# Substitutions in a minibinder against the phosphate transport regulator

The target is the phosphate transport regulator.

Target sequence: MLFGKLLPREGNFFEMFNQHAARIVEAAHAFSRLVANYSDAGLRERYTREVDAAERAADRVTHEVNRLIHKTFITPIDRDQIHTLINTMDDVADLIQDSAETMSLYDLRQVNEEITRLTDLSVKCCERLQDAVGLIARLADASTAEAALKTCEEIDRLESDADRVMRSAMSKLFREEPDVREVLKLKAIYELLETVTDKCEDVANVIEGIVLENS

Starting binder sequence: DIAALERLVAATTDDRQRRVLRIHIDFGTFLLIYADAARDSDPDDAEEYQSYFDRGIPAFRRRLRRVRRRS

All structures and binding effects described here are predicted by computation; none has been measured.

## Candidate 1: Arg70Lys

Problem: Arg70, in the binder's tail, forms salt bridges with target Asp90, Asp91 and Asp94. How does lysine compare?

Solution: It gives a predicted gain and enters the parent sequence, the best design so far. Lys70 keeps those salt bridges and rests against target Asn87 and Asp90 instead of Asp91. Its smaller charged group may fit this acidic patch better.

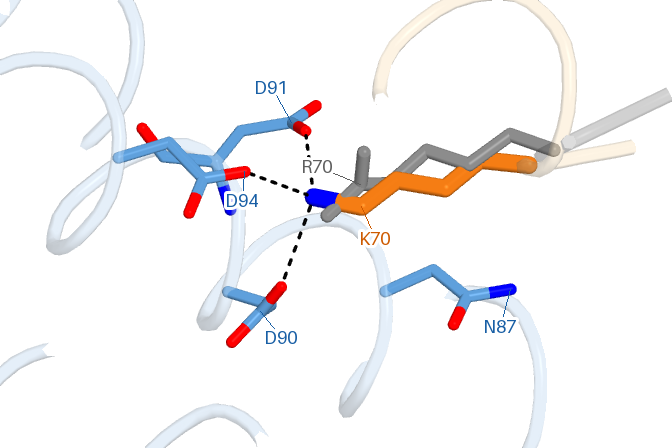
Arg70Lys (old side chain gray, new orange) with target Asn87, Asp90, Asp91 and Asp94 (blue). In every panel, a dashed line is a polar contact in that particular model; the discussion ignores those that don't recur across predictions.

## Candidate 2: Thr29Val

Problem: Thr29, in binder helix 2, lies against target Tyr106 and Leu184. What does exchanging its hydroxyl for a methyl do?

Solution: The candidate ranks better, and Val29 is kept. It touches the same residues, so the benefit probably comes from matching a hydrophobic surface with a fully nonpolar side chain.

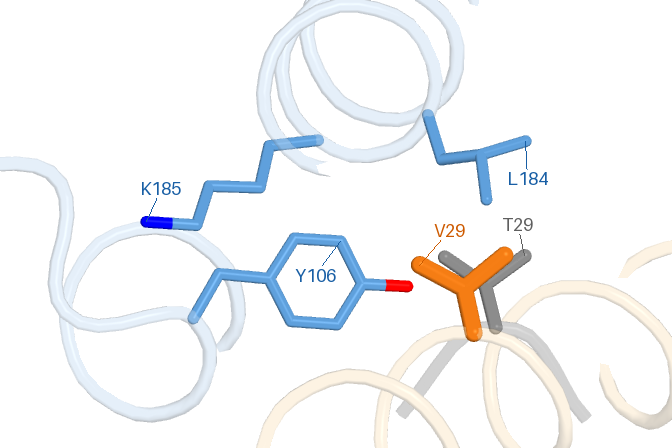
Thr29Val with target Tyr106, Leu184 and Lys185.

## Candidate 3: Asp26Leu

Problem: Asp26, in binder helix 2, hydrogen-bonds through its backbone to target Tyr106. How does leucine fare?

Solution: It comes out behind in the prediction and is dropped. The binder shifts, and Leu26 only grazes target Lys187. Salt bridges from binder Glu6, Asp15 and Arg19 disappear, while binder Asp14 pairs with target Lys199 but approaches the like-charged Asp91. This rearrangement may explain the loss.

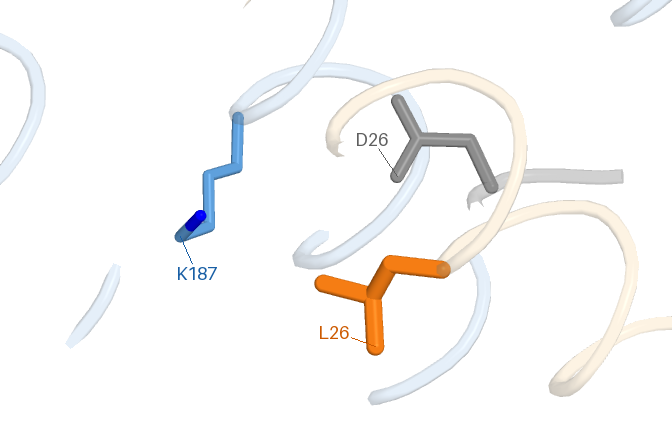
Asp26Leu with target Lys187, the old binder overlaid on the new pose.

## Candidate 4: Asp42Gly

Problem: Asp42 sits in a binder loop without steady target contact. Does changing it to glycine matter?

Solution: The predicted loss is large, so Asp42 stays. Gly42 has no steady contact either, but binder Phe60 loses target Leu105, and binder Arg63 loses its salt bridge to target Glu101. Local contacts offer no explanation; perhaps a more flexible loop positions helix 3 less well.

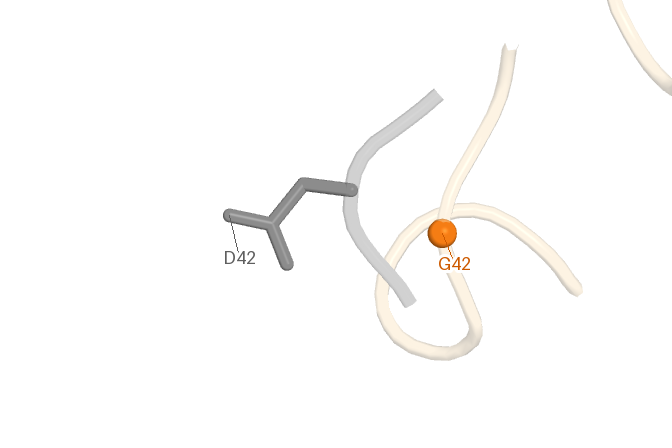
Asp42Gly, with no target residue near enough to draw.

## Candidate 5: Ile33Glu

Problem: Ile33, in binder helix 2, rests against target Tyr106 and Lys185. What happens with glutamate beside that lysine?

Solution: The candidate ranks far worse and is discarded. The model cannot place it reliably, so its contacts are unknown. Burying a charge against the target's Tyr106 ring probably costs more than a salt bridge could repay.

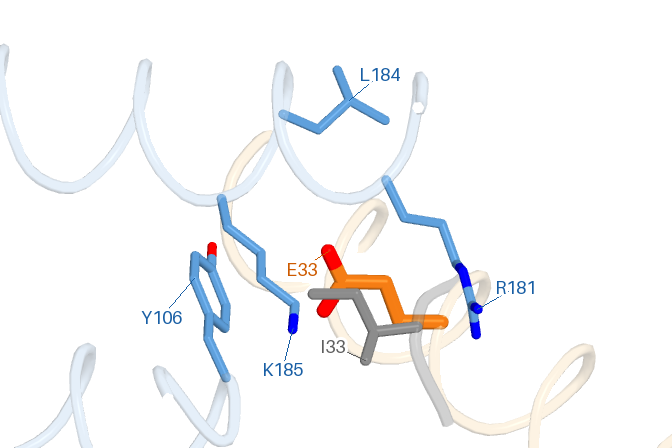
Ile33Glu overlaid on the parent's pose, with target Tyr106, Arg181, Leu184 and Lys185.

## Candidate 6: Arg19Asn, Gly56Leu and Arg66Tyr

Problem: In binder helix 2, Arg19 pairs with target Asp91, near the like-charged Lys199. In helix 3, Gly56 brushes target Leu105, while Arg66 forms salt bridges with target Glu55, Asp94 and Asp98 and a hydrogen bond with Gln97. How do asparagine, leucine and tyrosine fare in their places?

Solution: By the model, this candidate is much less likely to bind, and the parent sequence stands. No dependable pose emerges. Removing positive charges opposite an acidic surface is a plausible cause, as is crowding by Leu56, but the effects cannot be separated.

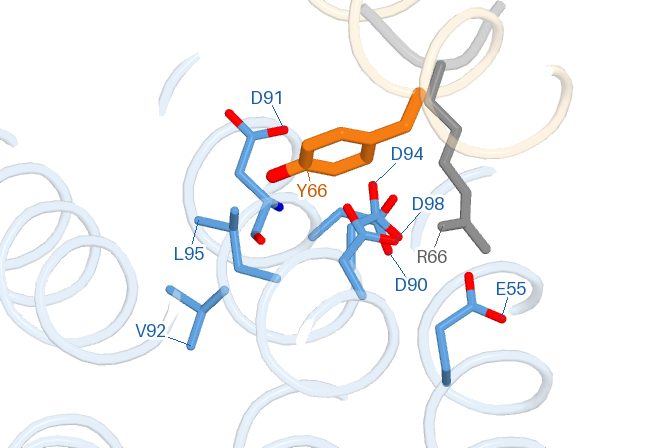
Arg66Tyr overlaid on the parent's pose, with target residues including Glu55, Asp94 and Asp98.

## Candidate 7: Arg62Ala and Arg66Tyr

Problem: In binder helix 3, Arg62 pairs with target Glu101, and Arg66 engages target Glu55, Asp94, Gln97 and Asp98. What follows from alanine at 62 and tyrosine at 66?

Solution: The pair is predicted to be severely damaging and is not kept. The binder's placement becomes uncertain. Neither new side chain can form salt bridges, which probably matters here, though each substitution's share is unknown.

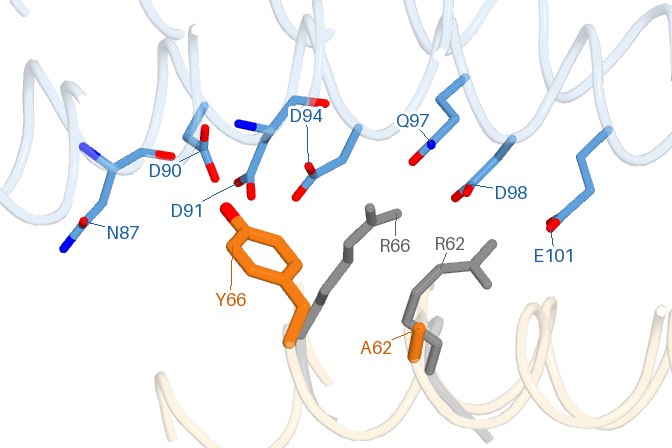
Arg62Ala and Arg66Tyr overlaid on the parent's pose, with target residues including Asp94, Gln97, Asp98 and Glu101.

## Candidate 8: Arg68Ala

Problem: Arg68, also in binder helix 3, has no lasting target contact. What does trimming it to alanine do?

Solution: The substitution is predicted to be tolerated, ranking about the same, and the parent sequence retains Arg68. Ala68 likewise has no steady partner, suggesting that charge on this helix matters mainly where it meets the target.

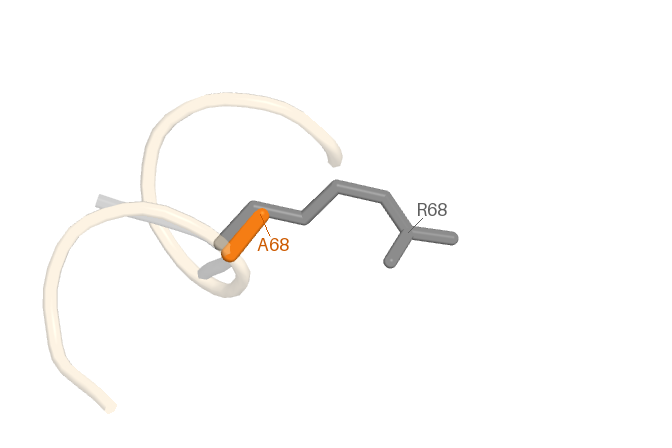
Arg68Ala, with no target residue close enough to show.

## Candidate 9: Arg22Gln, Asp26Leu and Ile33Leu

Problem: In binder helix 2, Arg22 pairs with target Glu191 but lies near the positive Lys187. Binder Asp26 makes a backbone hydrogen bond to target Tyr106, and binder Ile33 touches target Tyr106 and Lys185. How does glutamine at 22 with leucines at 26 and 33 rank?

Solution: The candidate comes out ahead in the prediction, and all three substitutions are carried forward. Leu26 keeps the backbone bond and nestles against target Ala188 and Leu192, Leu33 adds target Arg181 to the earlier contacts, and Gln22 has no steady partner. Binder Asp40 gains a salt bridge to target Arg181, while binder Arg19 leaves target Asp91 and Lys199.

Wider nonpolar contact and less charge repulsion may both help. Asp26Leu alone ranks worse, so its effect seems to depend on its neighbours, and no single substitution earns the credit.

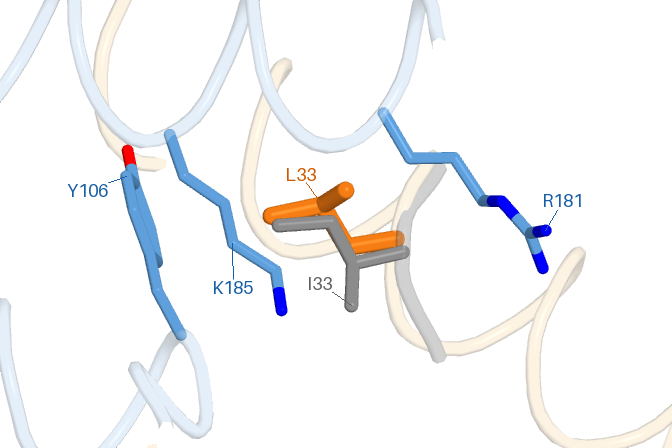
Ile33Leu with target Tyr106, Arg181 and Lys185.

## Candidate 10: Arg19Leu

Problem: Arg19, in binder helix 2, now forms a salt bridge with target Asp98. What is the effect of leucine?

Solution: A large predicted loss follows, so Arg19 remains. The model finds no convincing arrangement for the complex. Leucine cannot pair with an aspartate, suggesting that arginine's charge and reach matter here.

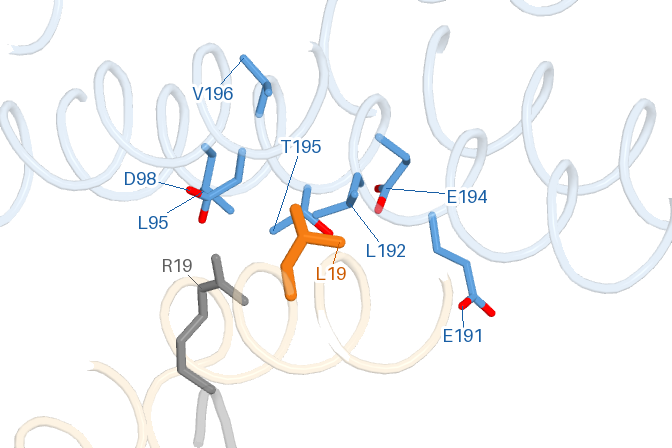
Arg19Leu overlaid on the parent's pose, with target residues including Leu95, Asp98, Glu191 and Thr195.

## Candidate 11: Leu26Asp, Phe30Gly and Arg55Gln

Problem: In binder helix 2, Leu26 contacts target Tyr106, Ala188 and Leu192, and Phe30 covers target Leu105 and Tyr106. In helix 3, Arg55 hydrogen-bonds to target Ser104 and leans on Leu105. What do aspartate, glycine and glutamine do in their places?

Solution: The candidate ranks far worse and is set aside. Its pose is unreliable. Losing the leucine and the aromatic ring probably strips away much of the hydrophobic contact, and glycine may weaken the helix, but no individual cause is isolated.

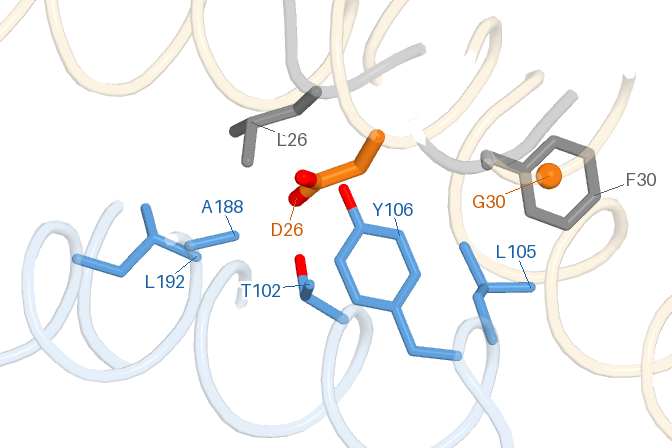
Leu26Asp and Phe30Gly overlaid on the parent's pose, with target Thr102, Leu105, Tyr106, Ala188 and Leu192.

## Candidate 12: Arg55Tyr

Problem: Binder Arg55 hydrogen-bonds to target Ser104 and lies along Leu105. How does tyrosine compare?

Solution: It is predicted to be damaging, and the parent sequence is unchanged. Tyr55 loses the hydrogen bond and only skims target Leu105. Binder Tyr52 gains contacts with target Leu105 and Tyr106, while binder Lys70 loses target Asn87. A rigid ring apparently cannot reproduce arginine's flexible stem and polar tip.

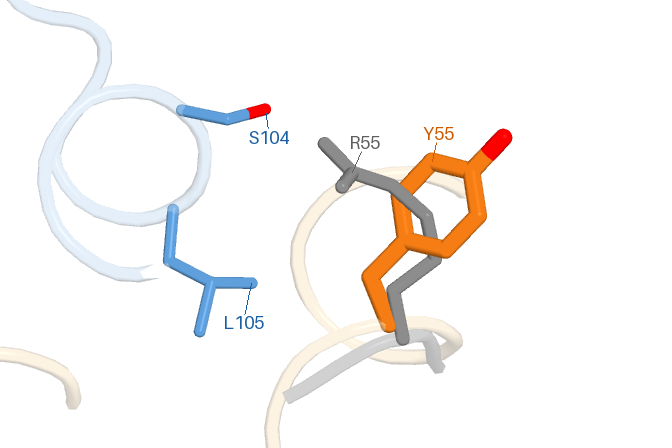
Arg55Tyr with target Ser104 and Leu105.

## Candidate 13: Arg66Glu

Problem: Binder Arg66 pairs with target Glu55, Asp94 and Asp98 and hydrogen-bonds to Gln97. What does reversing its charge do?

Solution: The candidate falls far behind in the prediction and is dropped. No trustworthy pose is found, probably because the acidic cluster repels glutamate. This single substitution shows that position 66 is sensitive in its own right, consistent with both candidates containing Arg66Tyr.

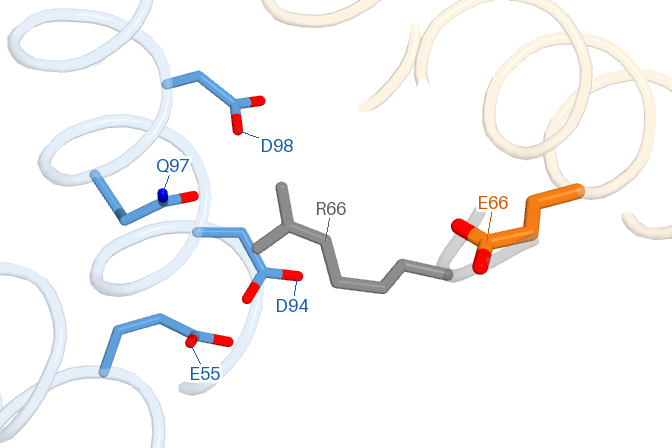
Arg66Glu overlaid on the parent's pose, with target Glu55, Asp94, Gln97 and Asp98.

## Candidate 14: Tyr34Leu and Tyr52Leu

Problem: Tyr34, in binder helix 2, has no steady target contact in the parent sequence. Tyr52, in helix 3, lightly brushes target Ser104, Leu105 and Asp107. What happens when both become leucine?

Solution: The pair is predicted to be advantageous and joins the parent sequence. Leu52 settles against target Leu105, while Leu34 remains without a steady partner. A closer nonpolar fit at 52 is plausible, although Leu34 could contribute through the binder's own fold.

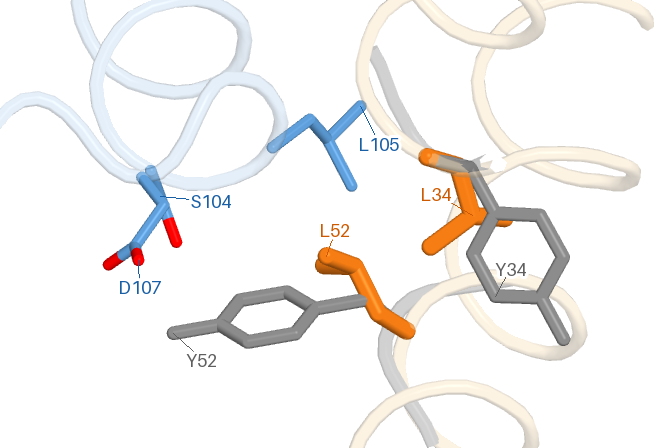
Tyr34Leu and Tyr52Leu with target Ser104, Leu105 and Asp107.

## Candidate 15: Thr12Ser

Problem: Thr12 lies in a binder loop with no persistent target contact. Does serine change anything?

Solution: The prediction is essentially level, and Thr12 stays. Ser12 makes no steady contact either, so the methyl group seems unimportant.

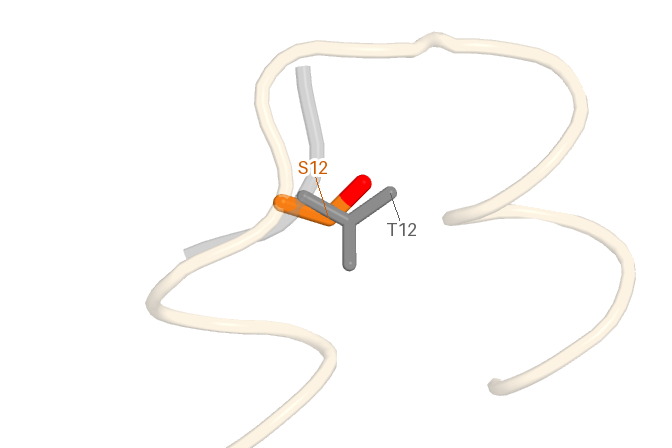
Thr12Ser, with no target residue within drawing distance.

## Candidate 16: Phe30Leu, Arg55Glu and Arg66Gln

Problem: Binder Phe30 touches target Leu105 and Tyr106, binder Arg55 meets target Ser104 and Leu105, and binder Arg66 engages target Glu55, Asp94, Gln97 and Asp98. How do leucine, glutamate and glutamine fare together?

Solution: The model makes binding far less likely, and none is adopted. The binder has no well-defined placement. Helix 3 loses positive charge opposite an acidic surface and position 30 loses its ring; either or both could be responsible.

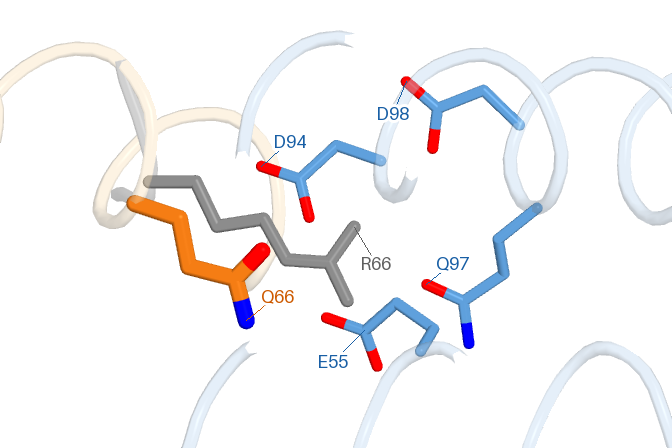
Arg66Gln overlaid on the parent's pose, with target Glu55, Asp94, Gln97 and Asp98.

## The resulting design

Candidate 14 is the best overall and ranks far better than the start in the prediction. It carries Arg22Gln, Asp26Leu, Thr29Val, Ile33Leu, Tyr34Leu, Tyr52Leu and Arg70Lys, and its interface is modelled with confidence.

Final binder sequence: DIAALERLVAATTDDRQRRVLQIHILFGVFLLLLADAARDSDPDDAEEYQSLFDRGIPAFRRRLRRVRRKS

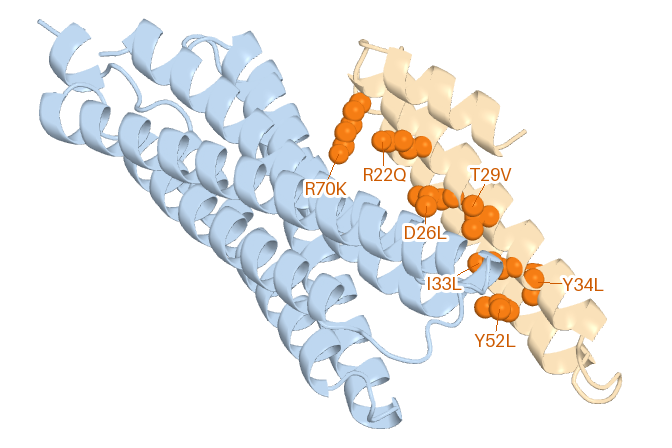
The final complex, with the target pale blue, the binder pale orange and side chains that differ from the start as orange spheres.

## What this target wants from a binder

The predictions favor positive side chains facing the target's acidic stretch from Asp90 to Glu101: arginine at binder positions 19, 62, 63 and 66, and lysine at 70. Single substitutions support the choices at 19, 66 and 70, whereas 62 and 63 rest mainly on modelled contacts. Acidic binder residues at 6, 15, 36 and 40 complement target Lys187, Lys199 and Arg181.

They also favor nonpolar side chains over target Leu105, Tyr106, Leu184, Ala188 and Leu192, supplied by binder Leu26, Val29, Phe30, Leu33, Leu52 and Phe60. Leu26 is favored in the company of Gln22 and Leu33, but not alone. Beside this patch, binder Arg55 provides both nonpolar contact and a hydrogen bond.

The predictions argue against removing the binder's positive charge at 19 or 66, and against glutamate at 33, tyrosine at 55 or glycine at 42, even though that loop position makes no steady contact with the target.